Client: The target is a class I SAM-dependent methyltransferase from an Acidimicrobiia bacterium.

Target sequence: MQRDGGKDTIRRLPPLIAAPEELPDLDGSDHPVRAVTRSVAGDEASWTPAAAAEITERFDELAPDWENRLRPEEFVGLPDACERGLLKPSALCLEVGSGTGFGTVHLAAHFRATIAMDISAGMLALAPPDLAPRVRADGASLPLPDDSVDVVALINMLLFPSEVDRVLRPDGAVLWFNTLGARTPIHLSAEEVAAALPGRWQGIASEALWATWCVLRRAAPDG

Starting binder: MEKAEISVEWEDDSAIVSIGGDPPIEVFVKDVEELEYLLRLLRDIDEEDLEAFIEAVEEKREE

Folding the sequences together gives this model.
Amino acid sequence: MQRDGGKDTIRRLPPLIAAPEELPDLDGSDHPVRAVTRSVAGDEASWTPAAAAEITERFDELAPDWENRLRPEEFVGLPDACERGLLKPSALCLEVGSGTGFGTVHLAAHFRATIAMDISAGMLALAPPDLAPRVRADGASLPLPDDSVDVVALINMLLFPSEVDRVLRPDGAVLWFNTLGARTPIHLSAEEVAAALPGRWQGIASEALWATWCVLRRAAPDG
Amino acid sequence: MEKAEISVEWEDDSAIVSIGGDPPIEVFVKDVEELEYLLRLLRDIDEEDLEAFIEAVEEKREE
């Protein structure tokens, strides 16, 4: 058994849909939120009240612009992630950072039960009301009991490793999805997600168009 | 009561239910069935509070 979390097993599958030759018009690799993403995943204490307020204010100011920038086709890899990631339709899915519901559409179509959460009431108000019940919550302090959900879906969302681990059932899974892959402002590789989560994690990763995704589950103590 | 204040606002096809506390909880549901389902999954909601929240949502919709 490996002694630390530095070596996790990620099986990569061929892309479902080849990336277009043209690059997306957004390149978020230099966006300030990239540093926040990596800081929070590696050190949750860096998610201070001031950091949370700043991010919330930015998203509230940009909510109308986000709708104009989002492309529904950027989310078409989500059914693939659910299917090839072996996420059961009977699972209870929690989406953290659900925003205006572009990812929620696909999660609600796959899972019998989906709950959507976002820190921004403005974003939640713009989401279609018939997709899922929605809760305004900080991802760093989820209003759910320990071991209460089967899947946590993070689509272009910060990773709060302790809360994700806490609310997931022992046999649960994390779905991590970045619509523009490494160009997504809130980006982590599958290996970075696995390394940030407590304990040992393994899973499946792939791509569709520009998106990257992974589905991770806890590794058995021997493996 | 520590969870005394409940406010409900119906907007189009959704109810926005605010439950006092620190931090307050805000939920967005399309109907009472969805509200009950959600509140039973959240922590720190007892049966008495659940019934109060359902009644508040039903009453406000009829206005």
């Amino acid at each position: 058994m490996q002694r630390d979390g530095g070596k996790d097993t990620i099986r990569r599958l061929p892309p479902l849909i080849a990336a277009p030759e043209e690059l997306p018009d957004l390149d978020g690799s230099d966006h300030p939120v990239r540093a926040v993403t990596r800081s929070v995943a590696g050190d949750e204490a860096s998610w201070t009240p001031a950091a949370a307020a700043e991010i919330t204010e930015r998203f509230d100011e940009l909510a109308p612009d986000w709708e104009n920038r989002l492309r529904p086709e950027e989310f078409v890899g989500l059914p693939d992630a659910c299917e090839r990631g072996l996420l059961k339709p009977s699972a209870l899915c929690l989406e953290v950072g659900s925003g205006t519901g572009f990812g929620t559409v696909h999660l609600a179509a796959h899972f019998r039960a989906t709950i959507a959460m976002d820190i921004s009431a403005g974003m939640l108000a713009l989401a279609p009301p018939d997709l899922a019940p929605r809760v305004r919550a900080d991802g760093a302090s989820l209003p759910l009991p320990d071991d209460s959900v089967d899947v946590v879906a993070l689509i272009n969302m910060l990773l709060f490793p302790s809360e994700v681990d806490r609310v997931l059932r022992p046999d649960g899974a994390v779905l991590w999805f970045n619509t523009l892959g490494a160009r997504t402002p809130i980006h982590l590789s599958a290996e970075e997600v696995a390394a940030a989560l407590p304990g040992r994690w393994q899973g499946i990763a792939s791509e569709a168009l520009w998106a990257t995704w992974c589905v991770l589950r806890r590794a058995a103590p021997d493996g | 009561m520590e969870k005394a204040e409940i406010s409900v606002e119906w907007e189009d096809d959704s109810a926005i239910v605010s439950i006092g506390g620190d931090p307050p909880i805000e939920v967005f549901v399309k109907d009472v069935e969805e509200l009950e389902y959600l509140l039973r999954l959240l922590r720190d909601i007892d049966e008495e509070d659940l019934e109060a929240f359902i009644e508040a949502v039903e009453e406000k919709r009829e206005e």

Consultant: All structures and changes in binding discussed here are computed, not measured.

Client: The first trial makes the binder replacements Asp13Gly, Val29Phe, Tyr37Phe and Leu42Ile. On the target, Val29 grazes Pro133, Tyr37 grazes Leu92 and Ala113, and Leu42 rests against Pro143. Asp13 has no steady partner. What happens?

Consultant: Computed binding goes down. Phe37 settles against target Leu92, Ala113, Ile115 and Pro133, while Ile42 meets Val135 instead of Pro143. Leaving that proline may be the cost, though no replacement is isolated.

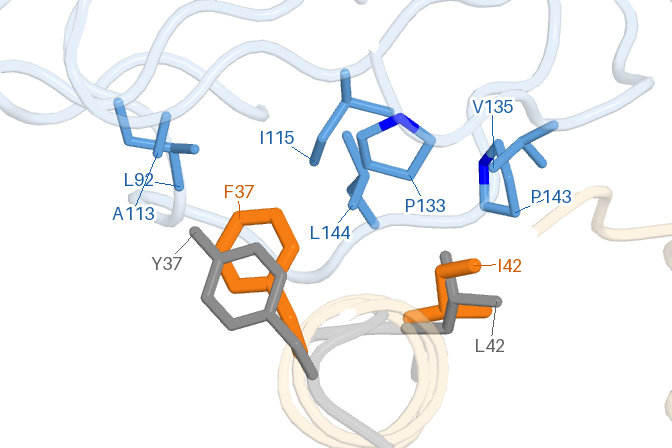
Tyr37Phe and Leu42Ile near target Ile115, Pro133, Val135 and Pro143, with old side chains gray, new ones orange and target residues blue. Each close-up shows one of several predicted models, with close polar atoms joined by dashes; the text counts only contacts that most of the models share.

Client: What about Glu26Asp, Tyr37Leu, Leu38Asn and Leu42Lys? Glu26 makes a salt bridge and a backbone hydrogen bond with target Arg136, and Leu38 covers target Ile115 and Val135.

Consultant: This variant is predicted to bind far worse, and it has no reliable placement. Polar side chains at 38 and 42 probably suit the hydrophobic surface poorly.

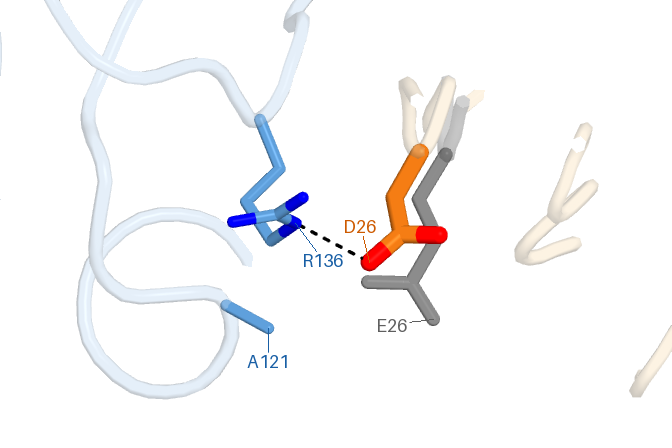
Glu26Asp beside target Ala121 and Arg136.

Client: And Tyr37Phe with Arg43Lys? Arg43 hydrogen-bonds to the target backbone at Leu142 and Pro143, and lies along Pro143, Leu144 and Pro145.

Consultant: The pair is predicted to improve binding and enters the parent sequence, on which further trials build. Phe37 contacts target Ala113, Ile115 and Pro133, a nonpolar patch that may prefer a ring without a hydroxyl. Lys43 loses the Leu142 bond but keeps the rest, and its positive charge still sits near target Arg166.

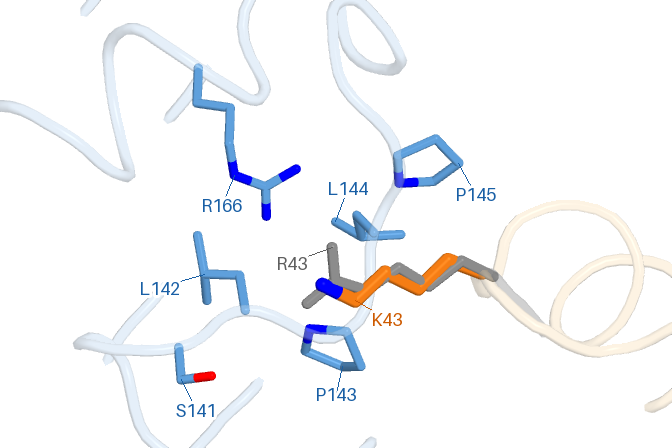
Arg43Lys with target Ser141 through Pro145 and Arg166.

Client: Next come Pro23His, Val27Leu, Phe28Tyr and Leu41Asn. Pro23 has no steady contact. Val27 touches target Val135, Phe28 spans target Ala121, Leu124, Ala125 and Arg134, and Leu41 meets target Leu92 and Ile115.

Consultant: Computed binding is about level, so the parent sequence stays. Leu27 keeps Val135, Tyr28 loses both alanines, and Asn41 only skims the target. Those lost contacts may be dispensable.

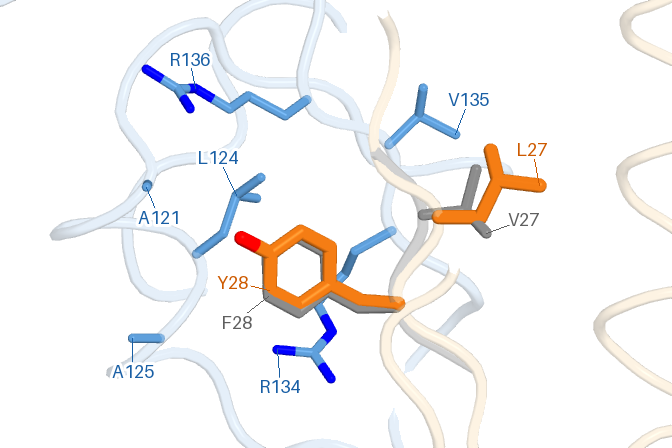
Phe28Tyr and Val27Leu near target Leu124, Arg134 and Val135.

Client: How do Glu34Pro and Phe37Ser fare? Both old residues sit in the binder's first helix and touch target Pro133, with Phe37 also covering Ala113 and Ile115.

Consultant: The modelled interaction gets much weaker, with no dependable bound structure. Proline may distort the helix, and serine is probably too small and polar to replace the ring.

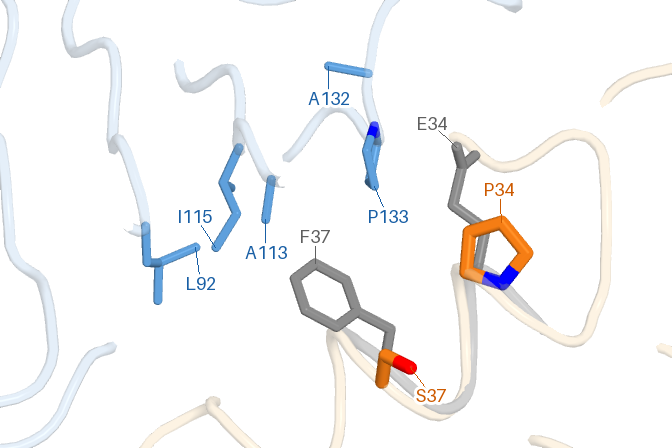
Phe37Ser and Glu34Pro near target Ala113, Ile115 and Pro133.

Client: Consider Val27Glu, Lys30Phe, Leu41Arg and Lys43Ile. In order, the old residues touch target Val135, lightly Pro129 and Asp130, then Leu92 and Ile115, and the Pro143 loop.

Consultant: The result is far inferior by the score, and its position on the target is uncertain. A plausible cause is placing charges at 27 and 41 against nonpolar residues.

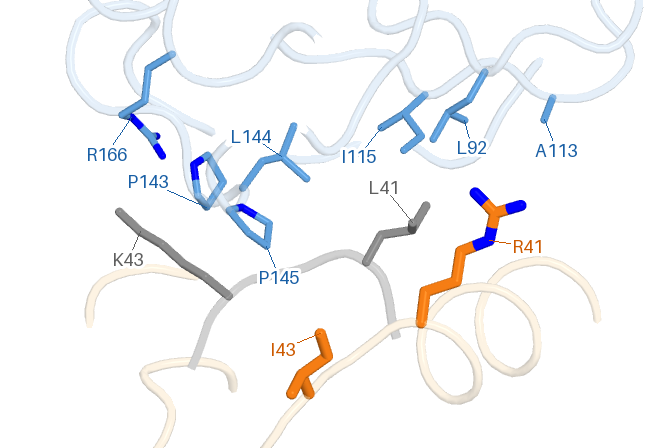
Leu41Arg and Lys43Ile near target Leu92, Ile115 and Pro143, with the variant laid onto the earlier design's pose.

Client: What of Pro23Asn, Glu26Asp, Phe28Leu and Lys30Arg? Pro23 is free, Glu26 and Phe28 pair with the target backbone at Arg136 and Arg134, and Lys30 brushes target Pro129 and Asp130.

Consultant: Computed binding goes up, and all four are carried forward. Asn23 hydrogen-bonds to the backbone of target Ser141, and Arg30 lies more fully against Pro129 and Asp130. Asp26 keeps the salt bridge, and the backbone pairing survives. Binder Ile25 gains target Pro143, while Val27 leaves Val135. The added loop contacts may explain the gain, but the credit cannot be divided.

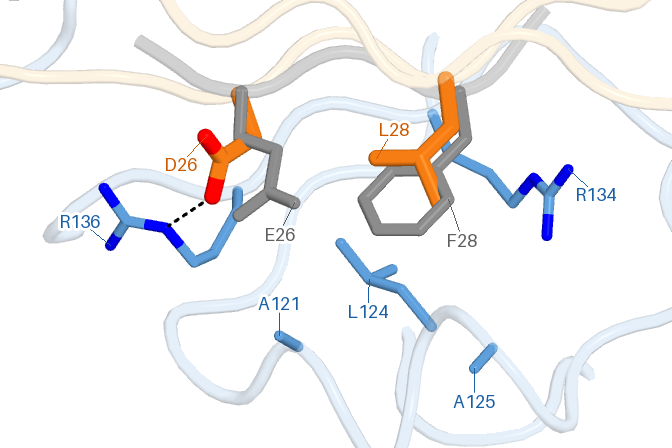
Phe28Leu and Glu26Asp near target Leu124, Arg134 and Arg136.

Client: And Ser14Thr with Leu41Asn? Ser14 hydrogen-bonds to target Arg134, and Leu41 now rests on target Leu92.

Consultant: This design is predicted to bind better and becomes the parent sequence. Thr14 loses the hydrogen bond, Asn41 meets target Ile115, and binder Ile25 adds target Val135. A subtle reseating is possible, but the contacts do not clearly explain the gain.

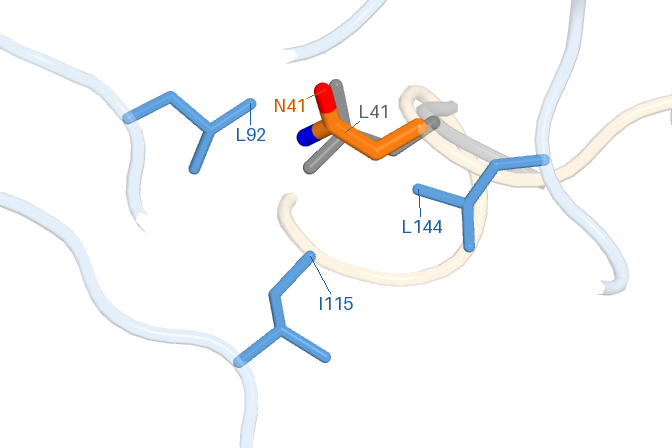
Leu41Asn among target Leu92, Ile115 and Leu144.

Client: Take Ile25Tyr, Asp26Phe, Leu28Ile and Leu38Phe. Ile25 and Leu38 together cover target Ile115, Val135 and Pro143, while Asp26 and Leu28 hold target Arg136 and Arg134.

Consultant: They are predicted to impair binding greatly. The salt bridge disappears, Tyr25 loses Val135, Phe38 loses Ile115, and binder Pro24 loses its backbone hydrogen bond to Arg136. The missing charge and crowding by three new rings could both contribute.

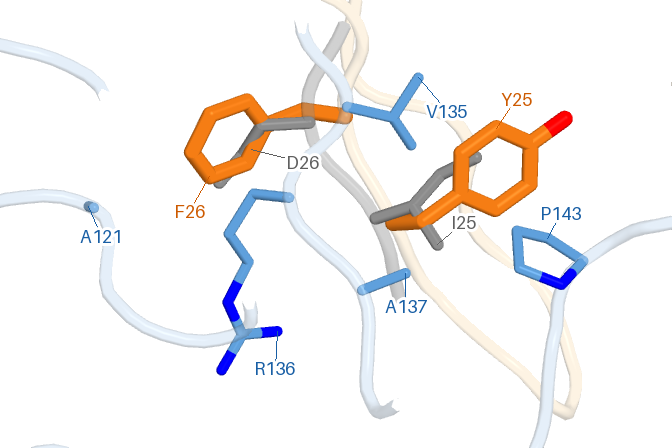
Asp26Phe and Ile25Tyr near target Val135, Arg136 and Pro143.

Client: What follows from Leu42Phe and Lys43Leu? Both old residues touch target Pro143, and Lys43 also bonds to its backbone.

Consultant: The modelled interaction gets weaker. Phe42 reaches target Leu92, Ile115, Leu144 and Val149, but Leu43 lacks the backbone bond, and binder Phe37 loses Ile115 and Pro133. The new ring seems to find room at its neighbours' expense.

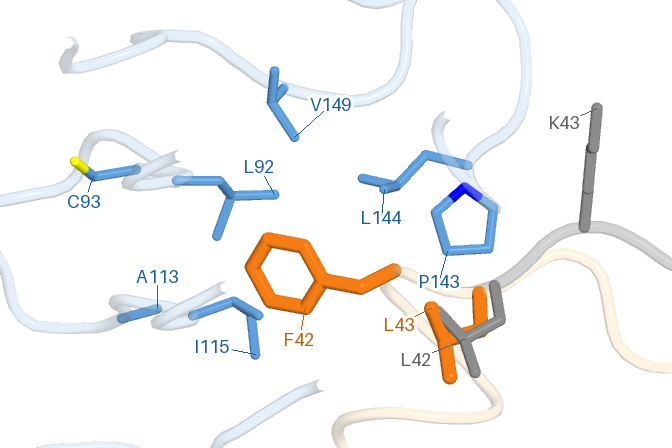
Leu42Phe and Lys43Leu near target Leu92, Ile115, Pro143 and Val149, with the old binder laid onto the new pose.

Client: How about Asn23His and Leu28Gln? Asn23 hydrogen-bonds to target Ser141, and Leu28 lies against target Arg134.

Consultant: That pair is inferior by the score. Gln28 adds a hydrogen bond to Arg134, but His23 has no steady partner, and binder Pro24 and Ile25 lose their holds. Asn23 may therefore help anchor that stretch.

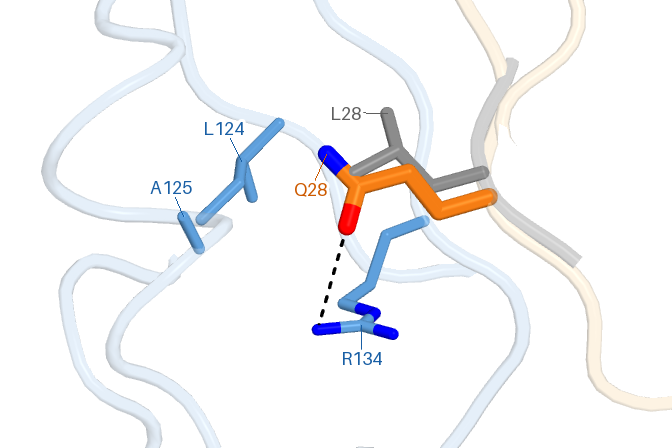
Leu28Gln beside target Leu124, Ala125 and Arg134.

Client: Gly20Lys and Phe53Met replace residues with no lasting target contact. Does anything change?

Consultant: Computed binding hardly moves, and neither is kept. The new residues also stay off the target, which probably explains it, although binder Ile25 loses target Val135.

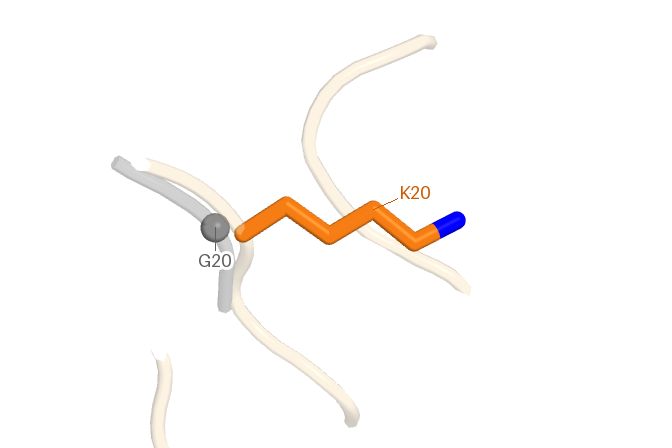
Gly20Lys, with no target residue near enough to draw.

Client: And Leu28Ser with Leu42Trp? These leucines touch target Arg134 and Pro143, respectively.

Consultant: The variant is predicted to bind far worse. Ser28 keeps the backbone pairing and Trp42 touches target Val135 and Pro143, but binder Asn23 loses a hydrogen bond to Ser141, as does Pro24 to Arg136. Tryptophan's bulk may push the partners out of alignment.

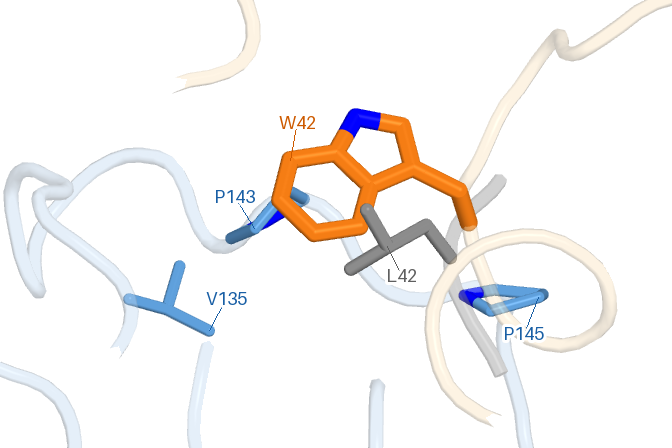
Leu42Trp near target Val135, Pro143 and Pro145.

Client: What about Ala4Lys and Val27Leu? Ala4 has no steady contact, and Val27 now just grazes target Arg134.

Consultant: The modelled interaction is essentially unchanged, so the parent sequence stands. Leu27 gains target Val135 as binder Ile25 loses it, perhaps an even trade.

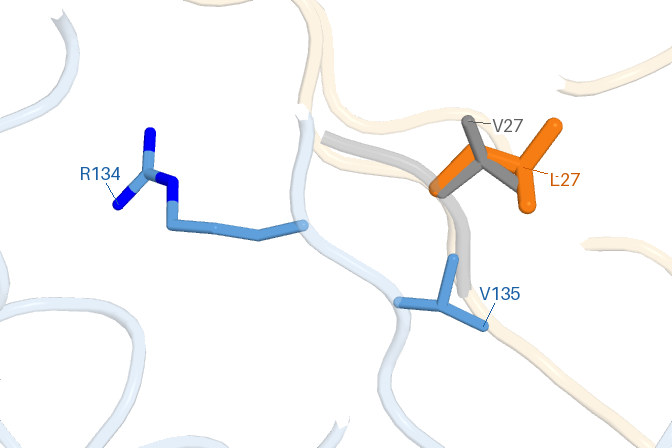
Val27Leu beside target Arg134 and Val135.

Client: Then Asp44Gly and Phe53Met, where neither old residue consistently meets the target?

Consultant: They roughly tie with the parent sequence by the score and are not adopted. Neither new residue engages the target, so these positions appear tolerant.

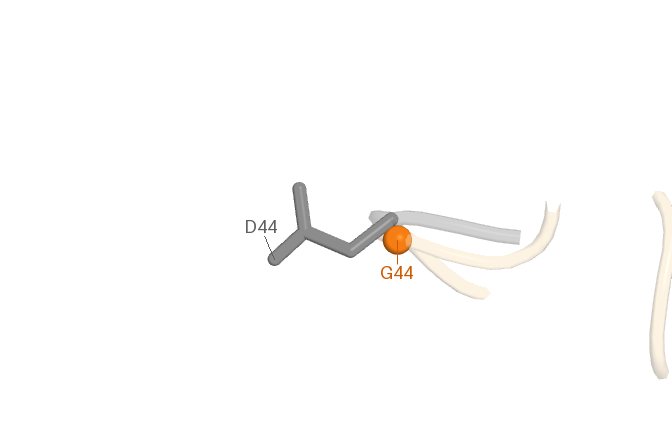
Asp44Gly, with no target residue within drawing distance.

Client: How do Asp26Glu, Glu34Ser, Leu42Lys and Lys43Ser do? Asp26 pairs with target Arg136, Glu34 brushes target Pro133, and the other two lie on the target's Pro143 loop.

Consultant: Computed binding goes down sharply, leaving no trustworthy pose. Glutamate at 26 makes the salt bridge in earlier designs, so Leu42Lys is a likelier cause. It also appears in the second trial's steep drop, though never alone.

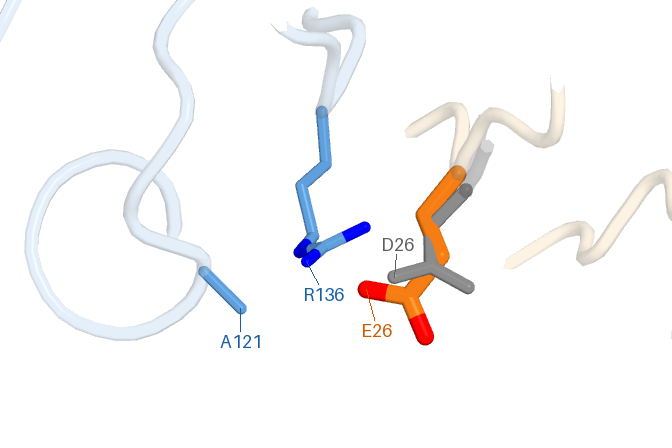
Asp26Glu beside target Ala121 and Arg136.

Client: Which design is best overall?

Consultant: The one from the eighth trial, which is predicted to bind far better than the start and has a confidently modelled interface. It carries Ser14Thr, Pro23Asn, Glu26Asp, Phe28Leu, Lys30Arg, Tyr37Phe, Leu41Asn and Arg43Lys.

Final binder: MEKAEISVEWEDDTAIVSIGGDNPIDVLVRDVEELEFLLRNLKDIDEEDLEAFIEAVEEKREE

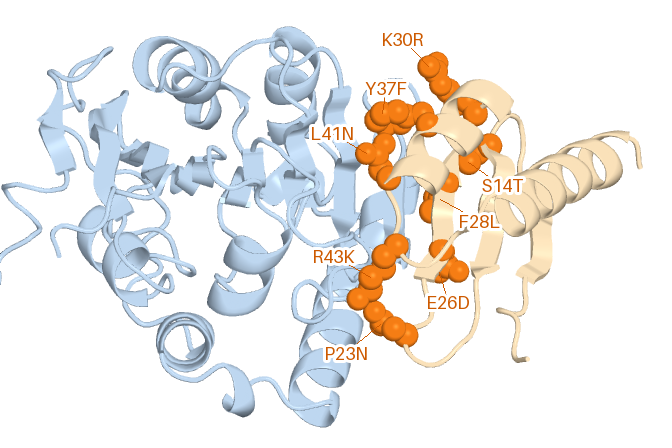
The whole final complex, with the target pale blue, the binder pale orange and side chains that differ from the start as orange spheres.

Client: What does this target want from a binder?

Consultant: The predictions favor a binder strand whose backbone at 26 and 28 pairs with target Arg136 and Arg134, with an acidic side chain at 26 and leucine at 28. On either side, Asn23 offers hydrogen bonds to target Ser141, and the long Arg30 reaches target Pro129 and Asp130.

They also favor nonpolar Ile25, Phe37, Leu38 and Leu42 over the target surface formed by Ala113, Ile115, Pro133, Val135 and Pro143. Binder Lys43 lies along the Pro143 loop and bonds to its backbone, while position 41 accepts a neutral asparagine.

They disfavor charges at binder positions 27, 41 and 42, extra bulk at 25, 38 and 42, and proline at 34 combined with serine at 37. Every variant replacing Leu42 is predicted to bind worse. Because the replacements come in groups, each of these preferences remains an inference.